# Covering a loop-and-helix patch on a DUF3562 domain

The surface at stake is a turn of loop running into a helix, with an aromatic side chain at the center, nonpolar residues before it, and charged or polar residues around it. It belongs to a DUF3562 domain-containing protein from Phytohabitans. The binder is a small helical protein that covers this patch with two helices and the loop leading into the first.

Target sequence: MTSEQDRPLIDEELREQFAVDHLKQALTSDFDDHPATEVEQAVEDAREQYADAPVRDFVPNLVERDARDRLKESG

Starting binder sequence: PPPSLSSYSKKAVIQILEGALIALEDGMSLETVLRKLERQSPNSPELRSVLEEMRRNPDKETAMEILRRFIERLKAELQ

Modelled complex:
């Protein structure tokens, strides 16, 4: 049982998830020549790269940059 | 012991600062970005010096240029 030792600020975790969800919607609109599933995958791949980042305050901003770069390369 | 930016790898520090720069470009206020960086890195003298320079230049575009130059310096040192 490993689920109790990290009681992070739930509010911050929820805010990060909302930012990521909003990012997916924004990028789907911006890259409308890509399937939405490809956009979502690019965001999730970028999120995995920062999963262990110790400073979370700017993770959505880093994810956005990296996801955009991935989508530009694939298009 | 609480981590600071001086205890992170240079690559990790570059990532954090690039995220801060993107946040500024996206409309986050300079004061908010500075507070977030200071909270995360209280014992990094080189970062503290850069943050102080940014505070002395409250024009957002000027502060972003200061941060951008520091990031470039760190990247050059990483090679």
């Amino acid at each position: 049982m490993t689920s109790e030792q990290d009681r992070p600020l739930i509010d911050e975790e929820l805010r990060e998830q909302f930012a990521v969800d909003h990012l997916k919607q924004a990028l789907t609109s911006d890259f409308d020549d890509h399937p939405a599933t490809e956009v979502e995958q690019a965001v999730e791949d970028a999120r995995e790269q920062y999963a262990d980042a110790p400073v979370r305050d700017f993770v959505p901003n880093l994810v956005e940059r990296d996801a955009r770069d991935r989508l530009k390369e694939s298009g | 012991p609480p981590p600071s930016l001086s205890s992170y790898s240079k690559k990790a520090v570059i990532q954090i600062l690039e995220g801060a720069l993107i946040a500024l470009e996206d409309g986050m206020s300079l004061e908010t970005v500075l507070r977030k960086l200071e909270r995360q890195s209280p014992n990094s003298p080189e970062l503290r010096s850069v943050l102080e320079e940014m505070r002395r230049n409250p024009d957002k575009e000027t502060a972003m240029e200061i941060l951008r130059r520091f990031i470039e310096r760190l990247k050059a040192e990483l090679q």

Everything here, structures and binding outcomes alike, comes from computer prediction; nothing was measured in an assay.

On the target, P54, V55, D57 and F58 lie in the loop, while Y50, N61 and R65 lie in helices. In the starting design, Y8 in the binder's loop covered P54 and V55. Helix 1 reached Y50 through Q15, V55 through I16, F58 through A20 and A23, and N61 through I22 and A23, with E18 in a salt bridge to R65. Helix 2 laid V33, K36 and L37 against F58 and Q40 against V55, and paired R39 with D57. One blemish stood out: the binder's D26 sat near the target's E64, two negative charges close together.

Each variant below was built on the reference, meaning the best design so far. Its changes were carried forward only if predicted binding improved.

## L37->M + Q40->K

Predicted binding change for L37->M + Q40->K: none to speak of, so the reference stayed as it was. Both residues are on helix 2. M37 still rested on the target's F58, as L37 had, and K40 still covered V55, as Q40 had. Methionine and leucine are both sizeable nonpolar side chains, which probably explains why F58 was served equally well.

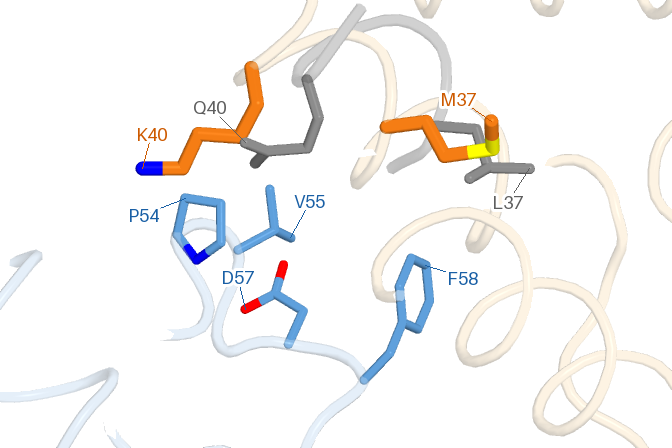
Close-up of L37->M and Q40->K near target residues P54, V55, D57 and F58, with old side chains gray, new ones orange and the target blue. Throughout, dashed lines are the polar contacts of just the one model drawn; the text follows the consensus of the predictions, so the two can differ.

## Q15->L + E18->D + R39->M

Swap in Q15->L + E18->D + R39->M and the binder ends up, by prediction, a weaker binder; the reference was kept. Q15 had touched the target's Y50, E18 had paired with R65, and R39 had paired with D57. The model could not place this variant with confidence, so its new contacts are unknown. A likely contributor is R39->M, since methionine has no charge to offer D57, but the three changes were not separated.

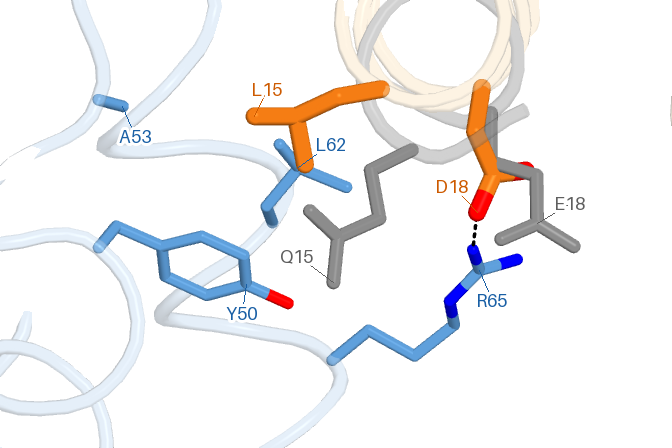
Close-up of Q15->L and E18->D near target residues Y50, A53, L62 and R65.

## I16->Q + A23->I + K36->R

Seemingly, this variant's affinity for the target is lower than the reference's, again only as predicted, and the changes were dropped. I16 had covered the target's V55, A23 had nestled against F58 and N61, and K36 had lain along F58. No trustworthy pose came back. Polar glutamine is probably a poorer partner for V55 than isoleucine, though the larger side chain at 23 or the arginine at 36 could equally have mattered.

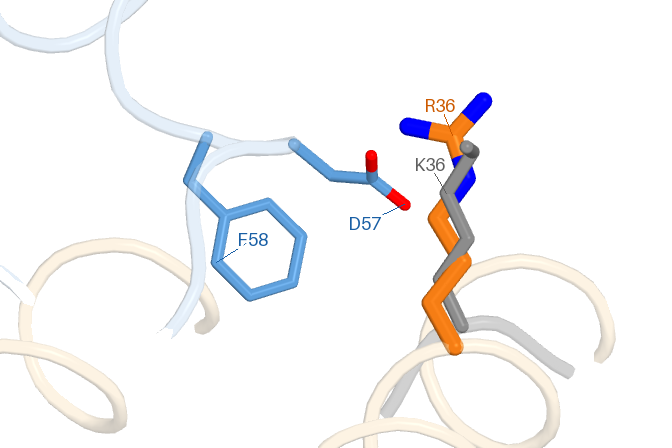
Close-up of K36->R near target residues D57 and F58.

## Y8->F + G19->I + A23->T

Given Y8->F + G19->I + A23->T, the model would expect diminished binding, and the reference did not move. Y8 had covered P54 and V55 from the loop. On helix 1, G19 only grazed the target's F58, N61 and L62, and A23 packed on F58 and N61. The variant's placement was uncertain. Crowding is a reasonable suspicion, because isoleucine is far bulkier than the glycine it replaced, but the trial cannot assign blame.

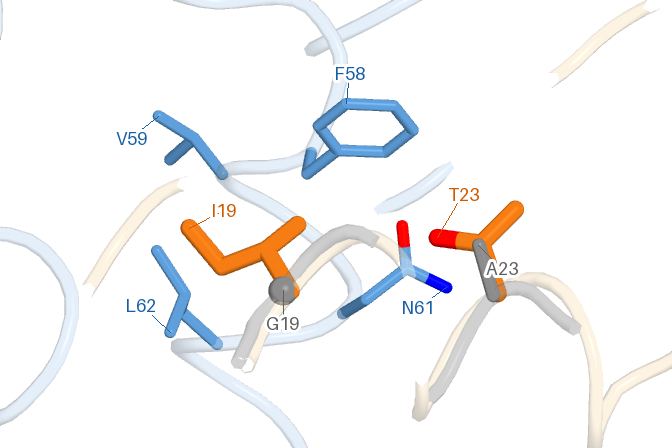
Close-up of G19->I and A23->T, the variant laid onto the earlier design's pose, near target residues F58, V59, N61 and L62.

## G19->E

Predicted binding change for G19->E: a decrease, so glycine stayed. This was a single change, and the result belongs to position 19 alone. Glycine there lay close to the target's F58, N61 and L62 without pressing on any of them. With glutamate the model lost its confident docking. The probable reason is that a large charged side chain was brought up against a mostly nonpolar spot.

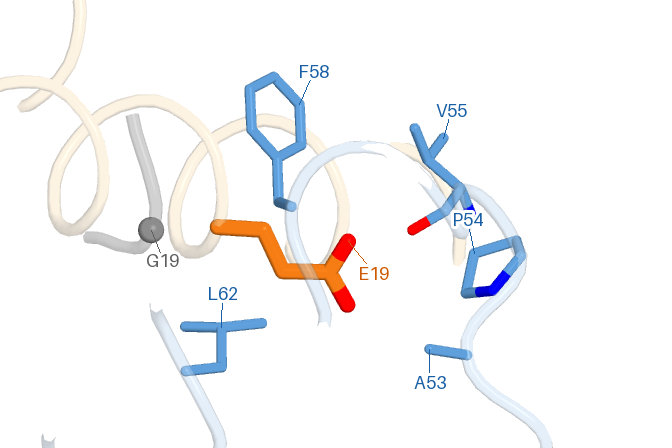
Close-up of G19->E near target residues A53, P54, V55, F58 and L62.

## Y8->N + E18->R + A23->Q

Swap in Y8->N + E18->R + A23->Q and the binder ends up a much weaker one in the model's estimate. The reference was retained. Y8 had covered P54 and V55, E18 had held R65 in a salt bridge, and A23 had packed on F58 and N61. No dependable pose survived. E18->R puts a positive charge where the target already has one in R65, a plausible source of repulsion, though the other two changes may share the damage.

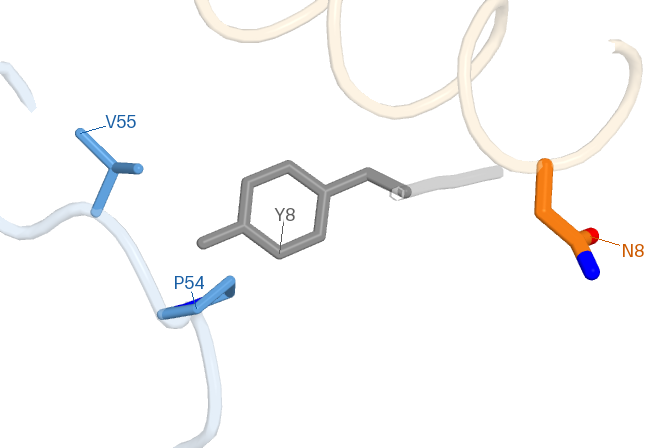
Close-up of Y8->N, the variant laid onto the earlier design's pose, near target residues P54 and V55.

## G19->A + K36->N + L37->F

Seemingly, the affinity of this variant is lower than the reference's, as far as prediction can tell, and nothing was carried forward. K36 and L37 on helix 2 had both lain against the target's F58, while G19 on helix 1 sat beside it. The model gave no reliable arrangement for the replacements. Asparagine is shorter than lysine and uncharged, so it probably covers less of F58; whether that, the alanine or the phenylalanine did the harm is open.

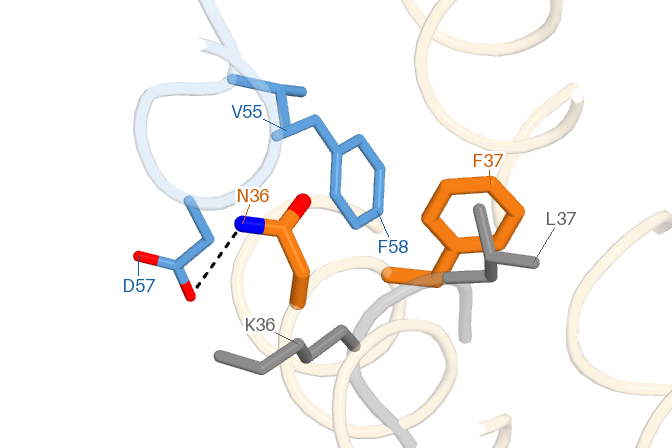
Close-up of K36->N and L37->F near target residues V55, D57 and F58.

## Q15->V + D26->K + V33->I

Given Q15->V + D26->K + V33->I, the model would expect weaker binding, and the reference stood. Q15 had touched Y50, V33 had packed on F58 from helix 2, and D26 had sat near the target's E64. Lysine at 26 should have replaced a repulsion with an attraction, yet the variant had no secure pose. The contacts do not explain this result.

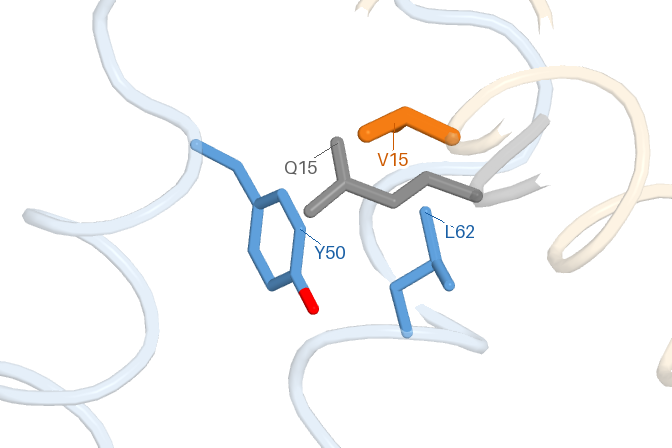
Close-up of Q15->V near target residues Y50 and L62.

## I22->V

Predicted binding change for I22->V: an increase, and V22 became part of the reference. This single change sits on helix 1, where I22 had packed on the target's N61 and R65. V22 touched the same two residues. Valine is slightly smaller but equally nonpolar, and the contacts alone do not show why it was favored.

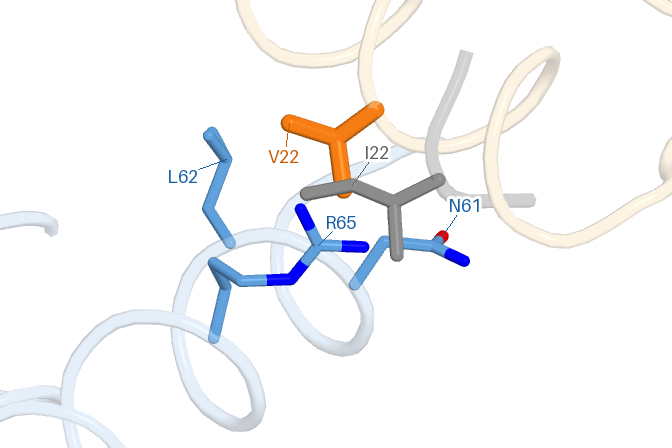
Close-up of I22->V near target residues N61, L62 and R65.

## S6->H + Y8->L + I16->F

Swap in S6->H + Y8->L + I16->F and the binder ends up a stronger one, according to the model; all three changes joined the reference. H6, like S6, had no steady contact with the target. L8 kept the cover over P54 and V55 that Y8 had supplied. F16 reached further than I16, touching D57 and F58 as well as V55, and the binder's M28 now also met F58. The larger aromatic ring at 16 is the likeliest contributor, but the three changes were tested only together.

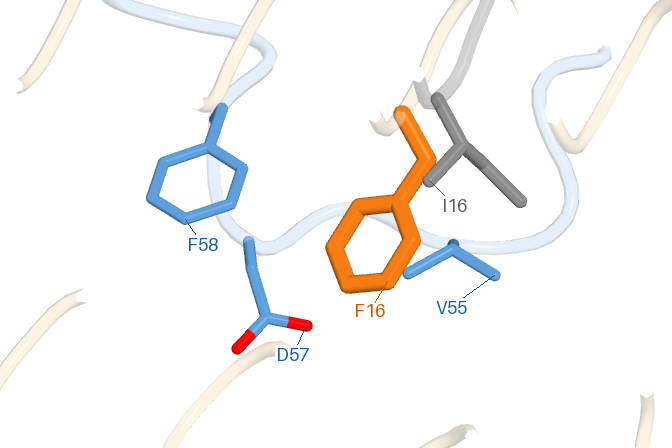
Close-up of I16->F near target residues V55, D57 and F58.

## S4->L + R35->A + K36->R

Seemingly, this variant binds less tightly than the reference, on prediction alone, and it was set aside. Neither position 4 nor position 35 had a steady target contact before or after. In the updated reference, K36 packed on D57 and F58 and formed a salt bridge with D57; R36 kept only F58. M28 also lost its hold on F58. The missing charge pairing with D57 may account for the drop, though the other changes cannot be excluded.

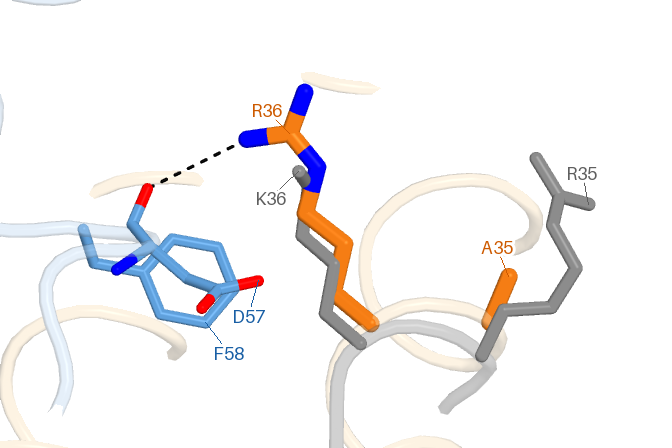
Close-up of R35->A and K36->R near target residues D57 and F58.

## A12->V + D26->N

Given A12->V + D26->N, the model would expect essentially unaltered binding, so the reference held. V12 packed on the target's P54 from helix 1, just as A12 had. N26 carried no charge and only brushed E64, removing the earlier clash of like charges. Against that, the salt bridges from K36 to D57 and from R39 to the target's E12 disappeared. Gains and losses may simply have offset each other.

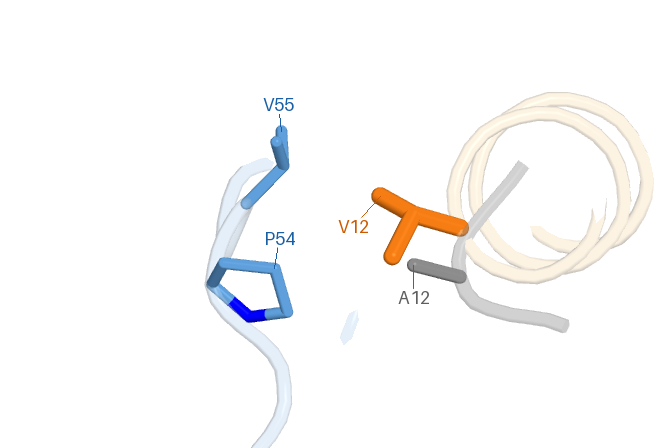
Close-up of A12->V near target residues P54 and V55.

## Q15->S + G19->T

Predicted binding change for Q15->S + G19->T: a large decrease, and neither change was kept. Q15 had packed on Y50, and G19 had sat lightly beside F58, N61 and L62. The model could not settle on a pose. Serine is much shorter than glutamine and probably gives up contact with Y50, while threonine adds bulk at 19; the pair leaves their shares unresolved.

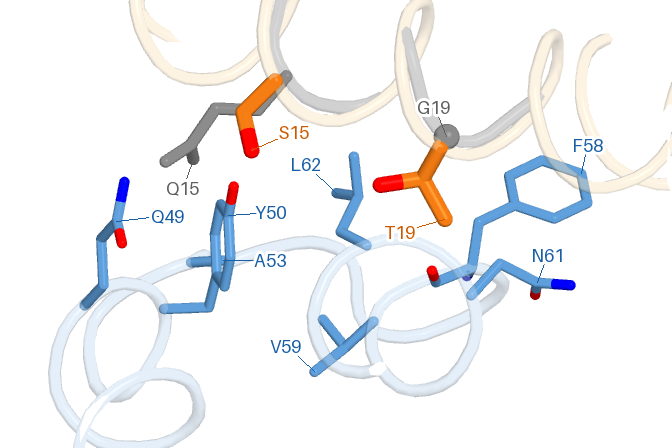
Close-up of Q15->S and G19->T, the variant laid onto the earlier design's pose, near target residues Q49, Y50, A53, F58, V59, N61 and L62.

## A12->F + D26->S + N43->R

Swap in A12->F + D26->S + N43->R and the binder ends up stronger, as modelled, so all three changes entered the reference. F12 packed on A53 as well as P54, where A12 had reached only P54. S26 had no steady target contact, which also removed the negative charge near E64. R43, on helix 2, came lightly near P54 and V55. The broad nonpolar ring at 12 probably helped, but the contributions were not isolated.

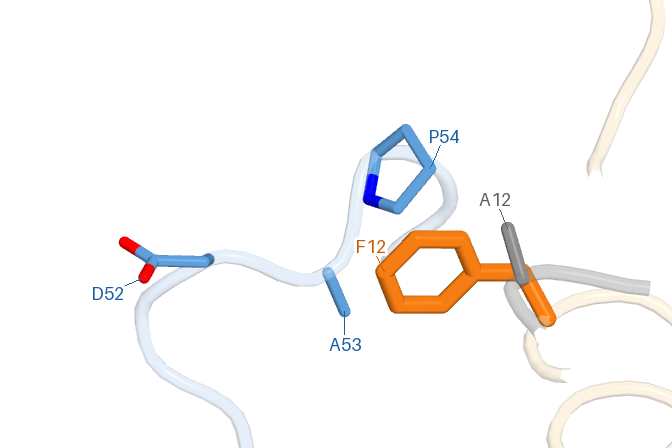
Close-up of A12->F near target residues D52, A53 and P54.

## Q15->M + K36->R

Seemingly, this variant's affinity is higher than the reference's, by the model's reckoning, and both changes were carried forward. M15 kept Y50 and added A53 and V55. R36 packed on D57 and F58, as K36 had, and its side chain gained a hydrogen bond to the backbone of D57. Methionine's long nonpolar side chain suits the nonpolar A53 and V55, a likely part of the gain, although R36 may have contributed too.

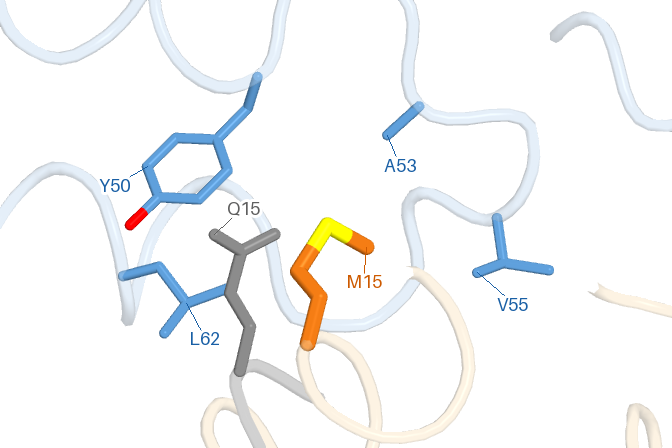
Close-up of Q15->M near target residues Y50, A53, V55 and L62.

## F12->V + M28->Y

Given F12->V + M28->Y, the model would expect diminished binding, and the reference was left alone. V12 exchanged contact with A53 for contact with V55 while keeping P54. Y28, in the loop between the helices, touched N61 instead of F58. M15 also lost V55, and A23 lost N61. Lost nonpolar cover is the probable cause, with no way to divide it between the two changes.

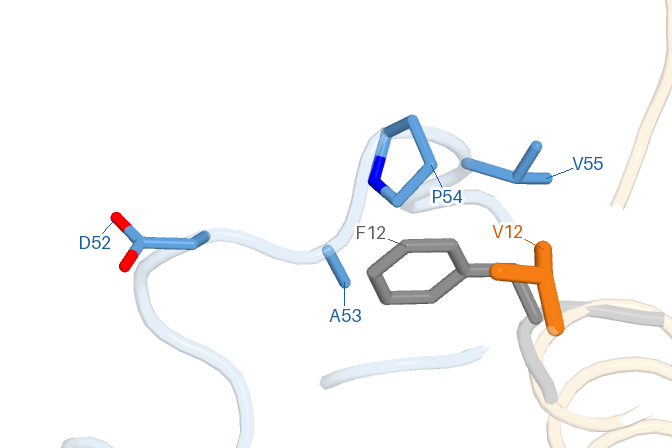
Close-up of F12->V near target residues D52, A53, P54 and V55.

## G19->D

Predicted binding change for G19->D: a large decrease, so glycine remained. Tested alone, aspartate cost the model its confident placement beside F58, N61 and L62. As with glutamate, the likely trouble is a charged side chain set against F58 and L62, where glycine had added neither bulk nor charge.

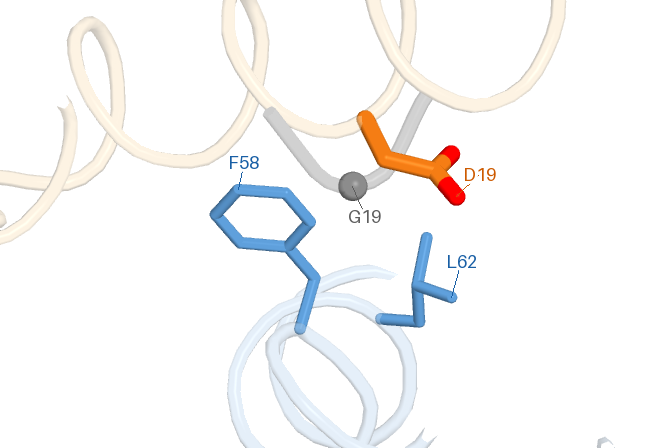
Close-up of G19->D near target residues F58 and L62.

## G19->Y + V22->A + R43->F

Swap in G19->Y + V22->A + R43->F and the binder ends up far weaker, so the prediction runs, and the reference was unchanged. V22 had packed on N61 and R65, and R43 had lightly approached Q5, P54 and V55. The variant returned no firm pose. Tyrosine's bulk at 19 is a natural suspect, but the smaller alanine at 22 could also have cost contact.

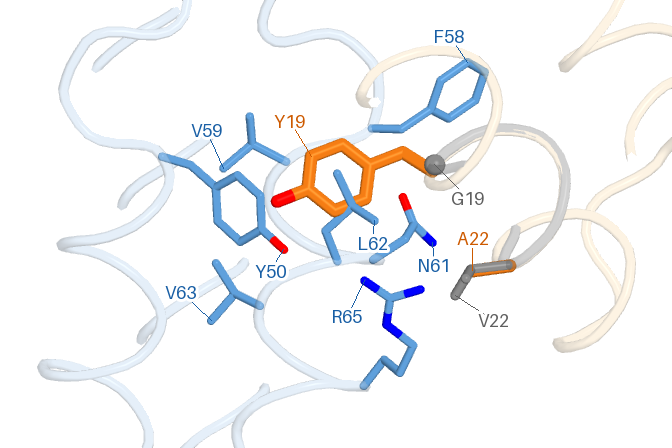
Close-up of G19->Y and V22->A, the variant laid onto the earlier design's pose, near target residues Y50, F58, V59, N61, L62, V63 and R65.

## M15->N

Seemingly, the M15->N variant's affinity is far lower than the reference's, in prediction, and methionine was kept. M15 had packed on Y50, A53 and V55; with asparagine the model found no convincing pose. This single change ties the loss to position 15. Asparagine is shorter and polar, so it probably cannot replace methionine's nonpolar cover.

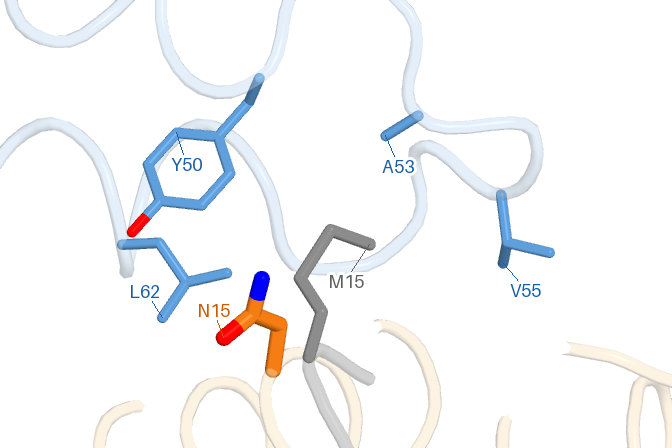
Close-up of M15->N near target residues Y50, A53, V55 and L62.

## The design that came through

The best design was the Q15->M + K36->R variant, which also carries S6->H, Y8->L, A12->F, I16->F, I22->V, D26->S and N43->R. It is predicted to bind far better than the starting design, with a confidently modelled interface.

Final binder sequence: PPPSLHSLSKKFVIMFLEGALVALESGMSLETVLRRLERQSPRSPELRSVLEEMRRNPDKETAMEILRRFIERLKAELQ

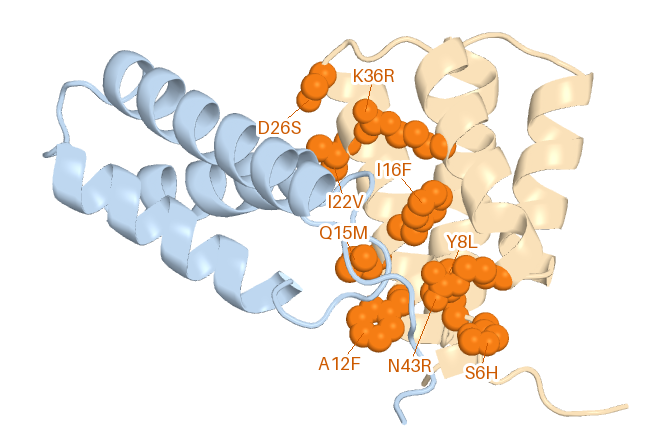
The whole final complex, with the target pale blue, the binder pale orange, and side chains that differ from the start shown as orange spheres.

## What this target wants from a binder

The predictions favor a nonpolar strip along the binder's loop and helix 1. Position 8 covers P54 and V55, and leucine served there. Position 12 did best with phenylalanine against A53 and P54, and position 16 with phenylalanine across V55, D57 and F58, though both arrived alongside other changes. Position 15 wants length without polarity: methionine was favored, and asparagine alone undid it. Leucine and valine there appeared only in weaker combinations, so they remain unsettled.

Around F58, the predictions favor small residues at 20 and 23, with V33 and L37 on helix 2; L37 tolerated methionine. Position 22 suits valine beside N61 and R65. D57 calls for positive charge: R39 pairs with it, and R36 can bond to its backbone, although arginine at 36 also appeared in weaker variants.

The clearest warning concerns position 19. Glycine should stay: glutamate and aspartate each hurt predicted binding on their own, and every larger residue tried there in combination fared worse too. Negative charge near E64 is best avoided, since a neutral residue at 26 was tolerated or accompanied a gain. Positive charge near R65 is a sensible thing to avoid as well, though that rests on one combined variant.